Designing a nanobody against an acylphosphatase-1-like protein

The surface covered by this nanobody was a largely helical patch on an acylphosphatase-1-like protein from Diorhabda. It combined aromatic and aliphatic side chains with positively charged ones.

Target sequence: MAEKLISVEFEVFGRVQGVLFGRYMMKAAKYLQVRGLITNTHRHSVKGVIEGRSSSIESMKWWLRKQGSPFSYIALTIFTDEKEIDQYTYKSFKVRA

Starting nanobody: EVKLVESGGGLVQPGGSLRLSCAASGSLSRFDYAGWYRQTPGKQRDLVADIGFFGFTKYGDSVKGRFTISRDNTKNTVYLQMNSLKPEDTAVYYCYGEDDDDDEYWGQGTQVTVSS

Here is the predicted structure of the unmutated complex.
Amino acid sequence: MAEKLISVEFEVFGRVQGVLFGRYMMKAAKYLQVRGLITNTHRHSVKGVIEGRSSSIESMKWWLRKQGSPFSYIALTIFTDEKEIDQYTYKSFKVRA
Amino acid sequence: EVKLVESGGGLVQPGGSLRLSCAASGSLSRFDYAGWYRQTPGKQRDLVADIGFFGFTKYGDSVKGRFTISRDNTKNTVYLQMNSLKPEDTAVYYCYGEDDDDDEYWGQGTQVTVSS
């Protein structure tokens, strides 16, 4: 039986801009086969969407809450609009300026 | 030039253990993941285990619970601890890695033989 495909939105607050957060997230996403996007906000956070199999999404959520990039500091991570989806809507994981 | 060099293969009795090492000549931090495939004659290479940059792991179904992959970034080395070995584990084991430019790197292979 195939695992469920999950989509979830996220925002991470803290020292997460200017620390290559998106580049390191891309490394994690490639390994976990997670698709989506990440972008900086105007309020000292990063936000985006992730899509993947449920086990991969749980691993990516852990990364977004506890790990981050080497010099980052994660103060708070919020997940919203978590839902099961029938198919991917992103072709890859992208970092947007 | 990045090279992957395997060691630790050999002959072992069923139920025994071996530890394979894969030393990278460059930094393991360049790899998105690294790990081990194995191949028996006439078959395609099968995933044994791999480990990602942040320590996430994957295992082939036939080795789960018996094999453990790990990495030591200070030694630029990936290890495969193989316990409870079976004759079916007999194969050539290849170290494998993929960097952040999607370039693939393969080791030369090391023979593991599990036989009475």

Residues are numbered sequentially along each chain, without an antibody numbering scheme. All structures and effects described here came from computer prediction of the interface, and none was measured.

In the starting design, the nanobody's CDR2 loop laid F53, F54 and F56 against the target. Binder residues Y33, D50, F56 and K58 gathered around target Y31, while D32 in CDR1 and D102 in CDR3 paired with target lysines. Every mutation below was made in the nanobody, on the best design so far.

The first mutant, G52F in CDR2, was expected to hurt binding badly. The glycine had only grazed target Y31, and with phenylalanine there the complex could not be modelled reliably. Glycine has no side chain and permits unusual backbone angles, so a ring may have crowded the site or distorted the loop.

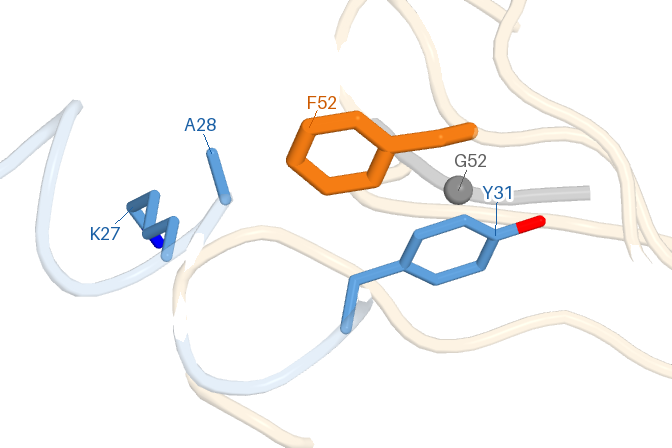
G52F is shown near target K27, A28 and Y31, with the old side chain in gray, the new one in orange and target residues in blue. Throughout, dashed lines are the polar contacts of just the one model drawn; the text counts only contacts that most of the models share.

G52I was also expected to hurt severely. The light touch on target Y31 again gave way to an uncertain placement of the nanobody. With both an aromatic and a branched side chain faring poorly, the likely requirement was glycine's small size or flexibility.

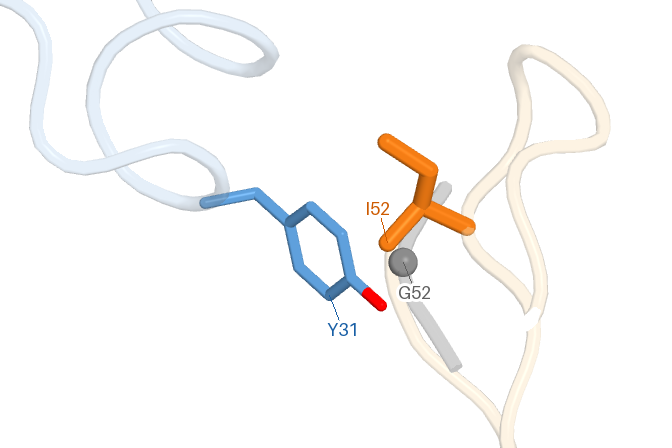
G52I is shown beside target Y31.

F56W, further along CDR2, was expected to help, and it became the best design so far. Phenylalanine had rested against target Y31, L32, S59 and W62. Tryptophan gave up W62 but reached A28 and W63, keeping the other contacts and a backbone hydrogen bond to Y31. Elsewhere, binder D100 gained a salt bridge to target R23, and binder D50 lost a backbone hydrogen bond to Y31. The larger ring probably filled the hydrophobic space between the helices more fully.

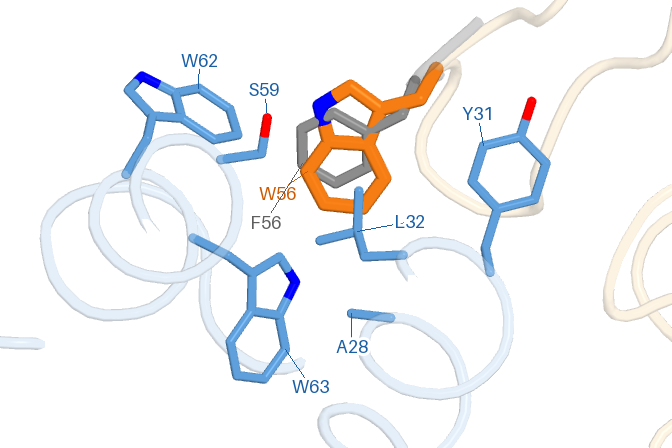
F56W is shown among target A28, Y31, L32, S59, W62 and W63.

With I51T in CDR2, the change was expected to hurt a great deal. Both residues merely brushed target Y31, so the contacts did not explain the result. Isoleucine here commonly faces into a nanobody's own core, and a smaller, polar residue may have supported the loop less well.

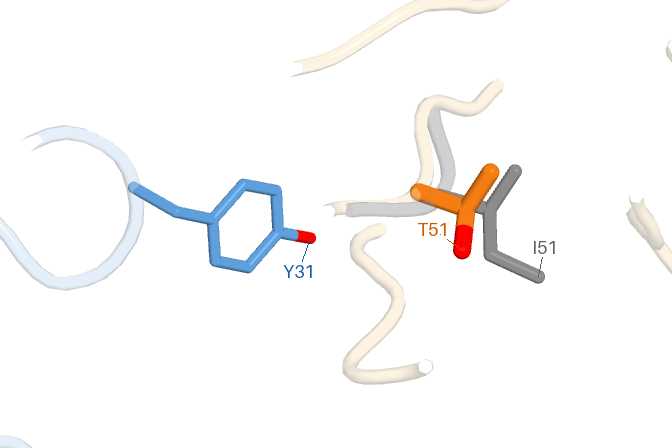
I51T is shown beside target Y31.

F54I, also in CDR2, was expected to hurt heavily. Phenylalanine had nestled among target Y24, A28, W63 and Q67, whereas isoleucine left no dependable binding arrangement. A short, branched side chain presumably could not replace a flat ring among those aromatic neighbours.

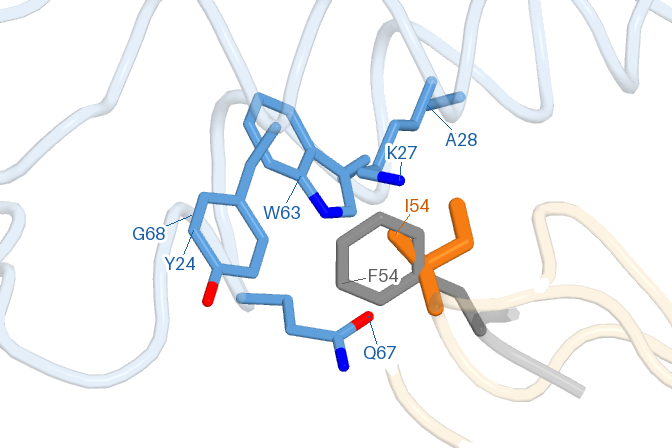
F54I is shown with target Y24, K27, A28, W63, Q67 and G68.

K58F, at the end of CDR2, was likewise expected to hurt considerably. In the best design so far, lysine lay against target Y31 and shared a backbone hydrogen bond with it. Phenylalanine retained only the hydrogen bond. A flexible lysine may have fitted along the tyrosine where a rigid ring could not.

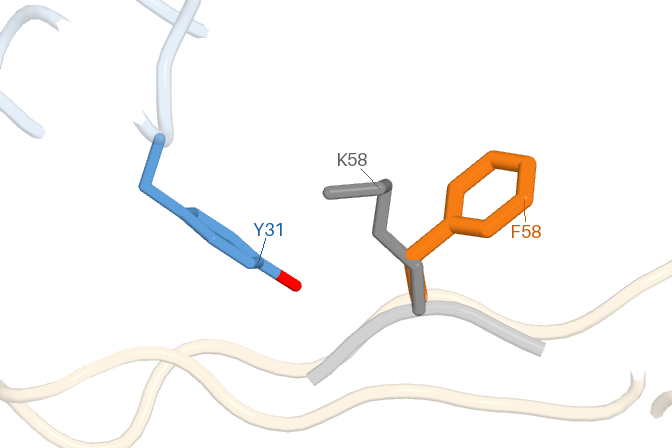
K58F is shown beside target Y31.

F54Y added a single hydroxyl group and was expected to hurt greatly. Tyrosine still touched target A28, W63 and Q67 and made a hydrogen bond to W63, but it lost Y24. Binder W56 also picked up target W62. Accommodating the polar tip may have shifted the ring, at a cost the new contacts did not repay.

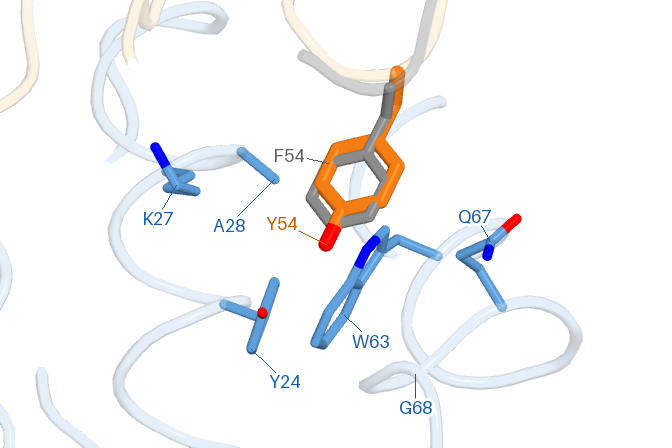
F54Y is shown with target Y24, K27, A28, W63, Q67 and G68.

F54W was expected to hurt too, though less than the isoleucine or tyrosine. Tryptophan kept all four of phenylalanine's target partners, added K27 and formed a hydrogen bond to the backbone of Y24. More contacts did not make a better design, perhaps because the site already matched the smaller, wholly nonpolar ring.

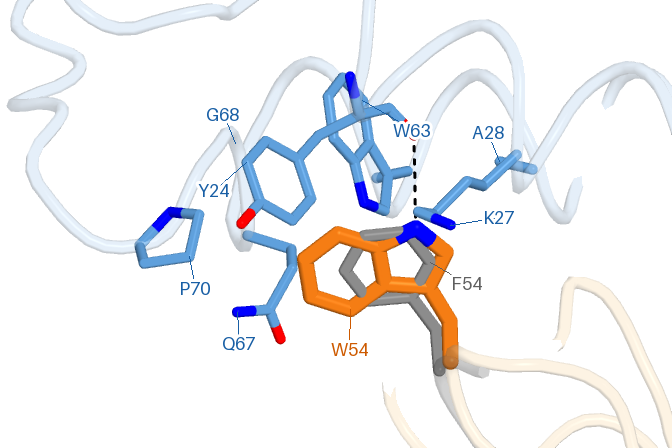
F54W is shown with target Y24, K27, A28, W63, Q67, G68 and P70.

Y33F in CDR1 was expected to make little difference and was not kept. Either ring sat against target Y31, suggesting that the binder tyrosine's hydroxyl contributed little.

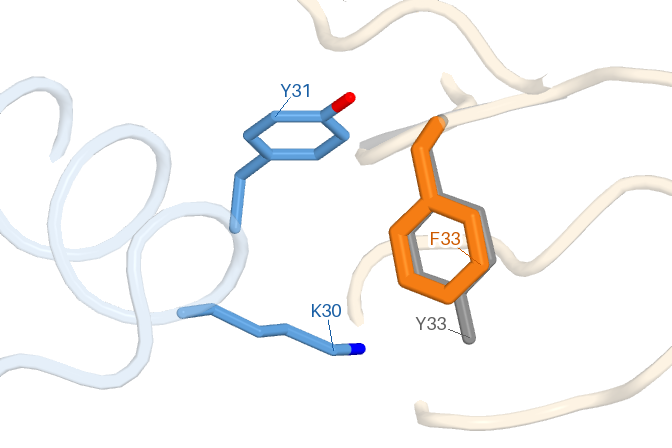
Y33F is shown near target K30 and Y31.

D100K in CDR3 was expected to hurt sharply. Aspartate had formed salt bridges with target R23 and K27, and the lysine mutant could not be placed with any certainty. Reversing the charge probably turned attraction to this positive patch into repulsion.

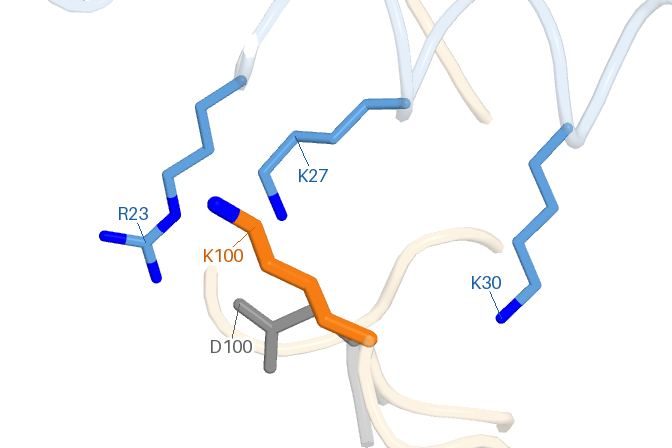
D100K, overlaid on the earlier design's pose, is shown near target R23, K27 and K30.

D100E was expected to help and was carried forward alongside F56W. Glutamate made salt bridges to the same two target residues, R23 and K27. The partners alone did not account for the gain, but the extra methylene group may have let the negative charge reach them more comfortably.

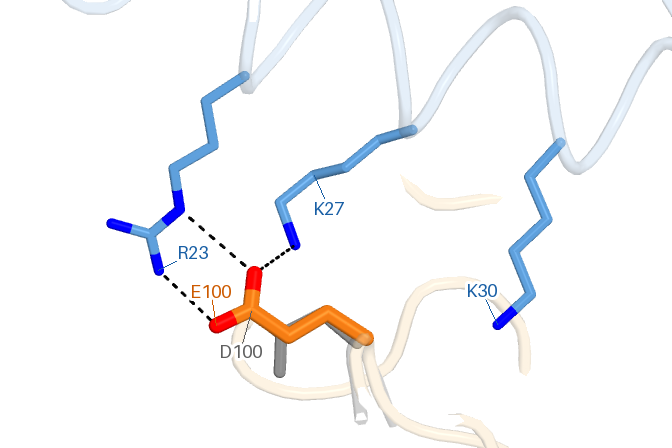
D100E is shown near target R23, K27 and K30.

W56Y was expected to hurt substantially. Tryptophan had spanned target A28, Y31, L32, S59 and W63, but tyrosine yielded no trustworthy model of the complex. Since the starting phenylalanine had been accommodated, smaller size was unlikely to be the whole reason. The hydroxyl may have been unwelcome in this mostly nonpolar site.

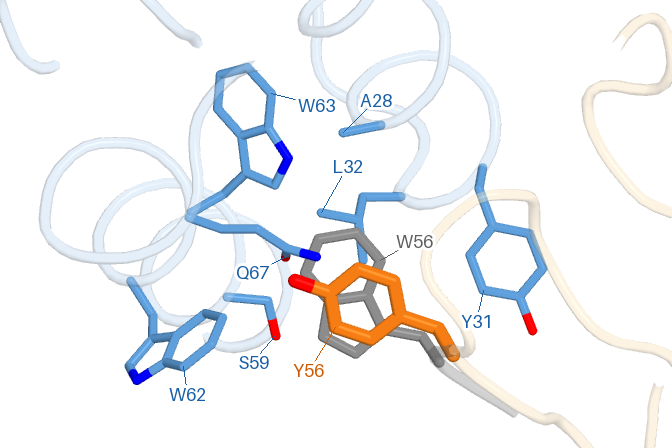
W56Y is shown among target A28, Y31, L32, S59, W62, W63 and Q67.

D99E in CDR3 was expected to hurt. Both residues made a backbone hydrogen bond with target K30, which left the decline unexplained. The lengthening that had been favored at position 100 did not transfer to its neighbour.

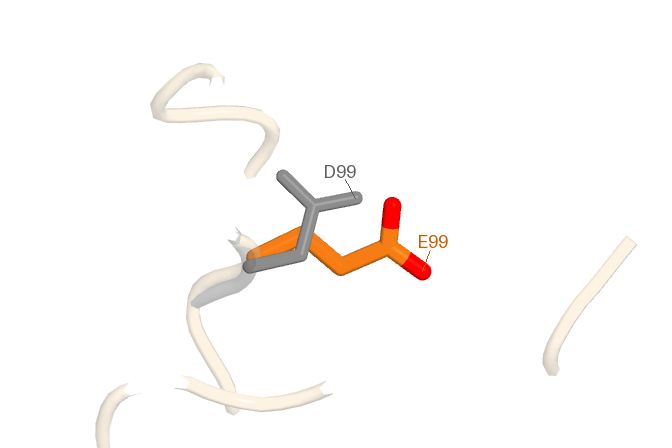
D99E is shown with no target residue close enough to be drawn.

T57I in CDR2 was expected to leave binding about the same, and threonine stayed. Neither residue did more than skim target Y31, so the added hydrophobic surface probably had little to engage.

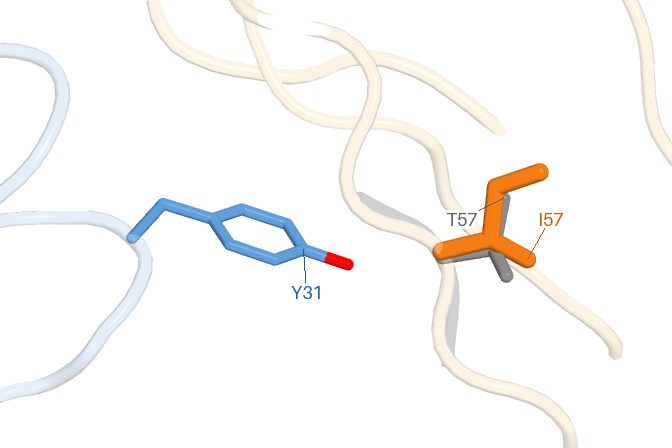
T57I is shown beside target Y31.

F54L was expected to hurt markedly. Phenylalanine's contacts with target Y24, A28, W63 and Q67 were replaced by an unreliable prediction of how the proteins met. Taken with the isoleucine, tyrosine and tryptophan mutants, this suggested that the site selected for phenylalanine's particular size and flat, nonpolar shape.

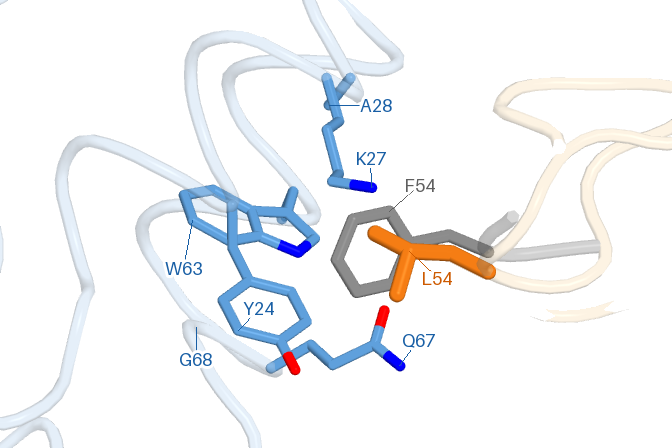
F54L is shown with target Y24, K27, A28, W63, Q67 and G68.

For D32H in CDR1, the change was expected to hurt badly. Aspartate had made salt bridges to target K27 and K30, while histidine only rested against them. Binder K58 also lost its packing against target Y31, and binder D99 its backbone hydrogen bond to K30. A largely neutral ring apparently could not stand in for a negative charge between two lysines.

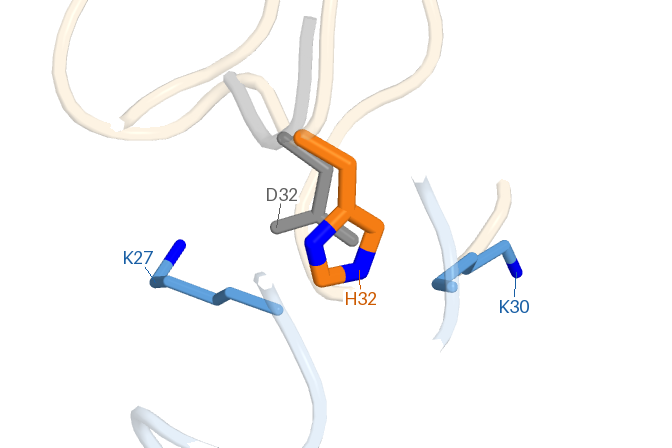
D32H is shown with target K27 and K30.

D102S in CDR3 was expected neither to help nor to hurt appreciably, and it was not adopted. A salt bridge to target K30 dwindled to a faint contact. That bridge may have been dispensable because K30 had other acidic partners, including binder D32.

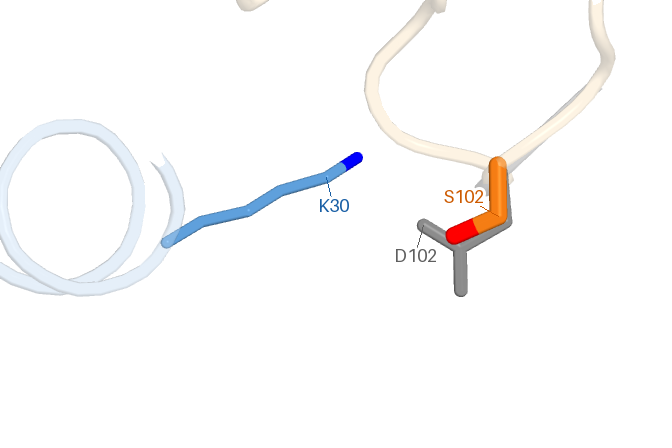
D102S is shown beside target K30.

Y33T was expected to help, and it became the best design so far. Threonine touched target Y31 as tyrosine had, while binder E98 lost a salt bridge to target K30, so the contacts offered no clear reason for the gain. Given that phenylalanine had changed little, removing the bulky ring may have eased the fit around Y31.

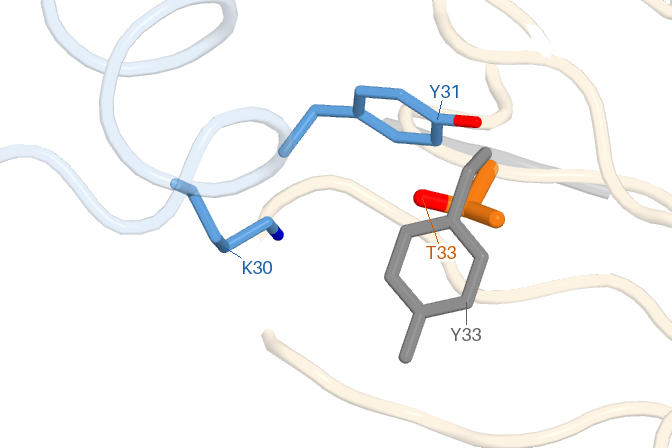
Y33T is shown near target K30 and Y31.

The best design overall carried Y33T + F56W + D100E. Its interface was modelled with confidence, and it was predicted to bind far better than the starting nanobody.

Final nanobody: EVKLVESGGGLVQPGGSLRLSCAASGSLSRFDTAGWYRQTPGKQRDLVADIGFFGWTKYGDSVKGRFTISRDNTKNTVYLQMNSLKPEDTAVYYCYGEDEDDDEYWGQGTQVTVSS

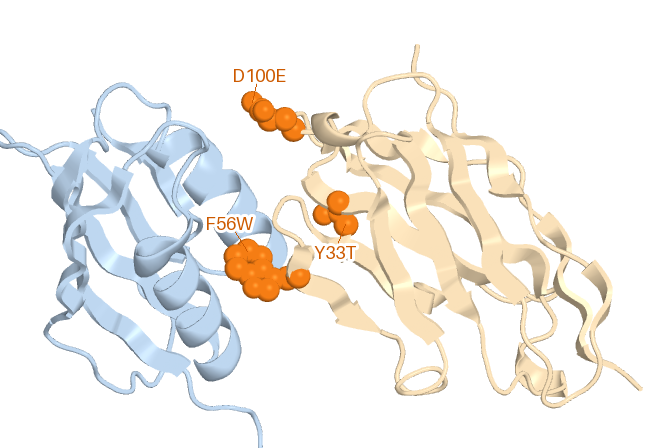
The whole final complex is shown with the target in pale blue, the binder in pale orange and the side chains that differ from the start as orange spheres.

For this target, the predictions favored aromatic side chains on the hydrophobic surface and acids beside the positive residues. The preferred rings were binder F54, among target Y24, A28, W63 and Q67, and binder W56, across A28, Y31, L32, S59 and W63. The preferred acids were binder D32, facing target K27 and K30, and binder E100, facing R23 and K27. Around target Y31, the predictions favored a small threonine at binder position 33 and retention of I51, G52 and K58. Binder D50 and F53 also made contacts but were never varied, while positions 57 and 102 tolerated the changes tried.

The changes predicted to be worth avoiding in the binder were bulk at position 52, tyrosine at 54 or 56, aliphatic or larger side chains at 54, threonine at 51, phenylalanine at 58, a longer acid at 99, and loss or reversal of the negative charge at 32 or 100.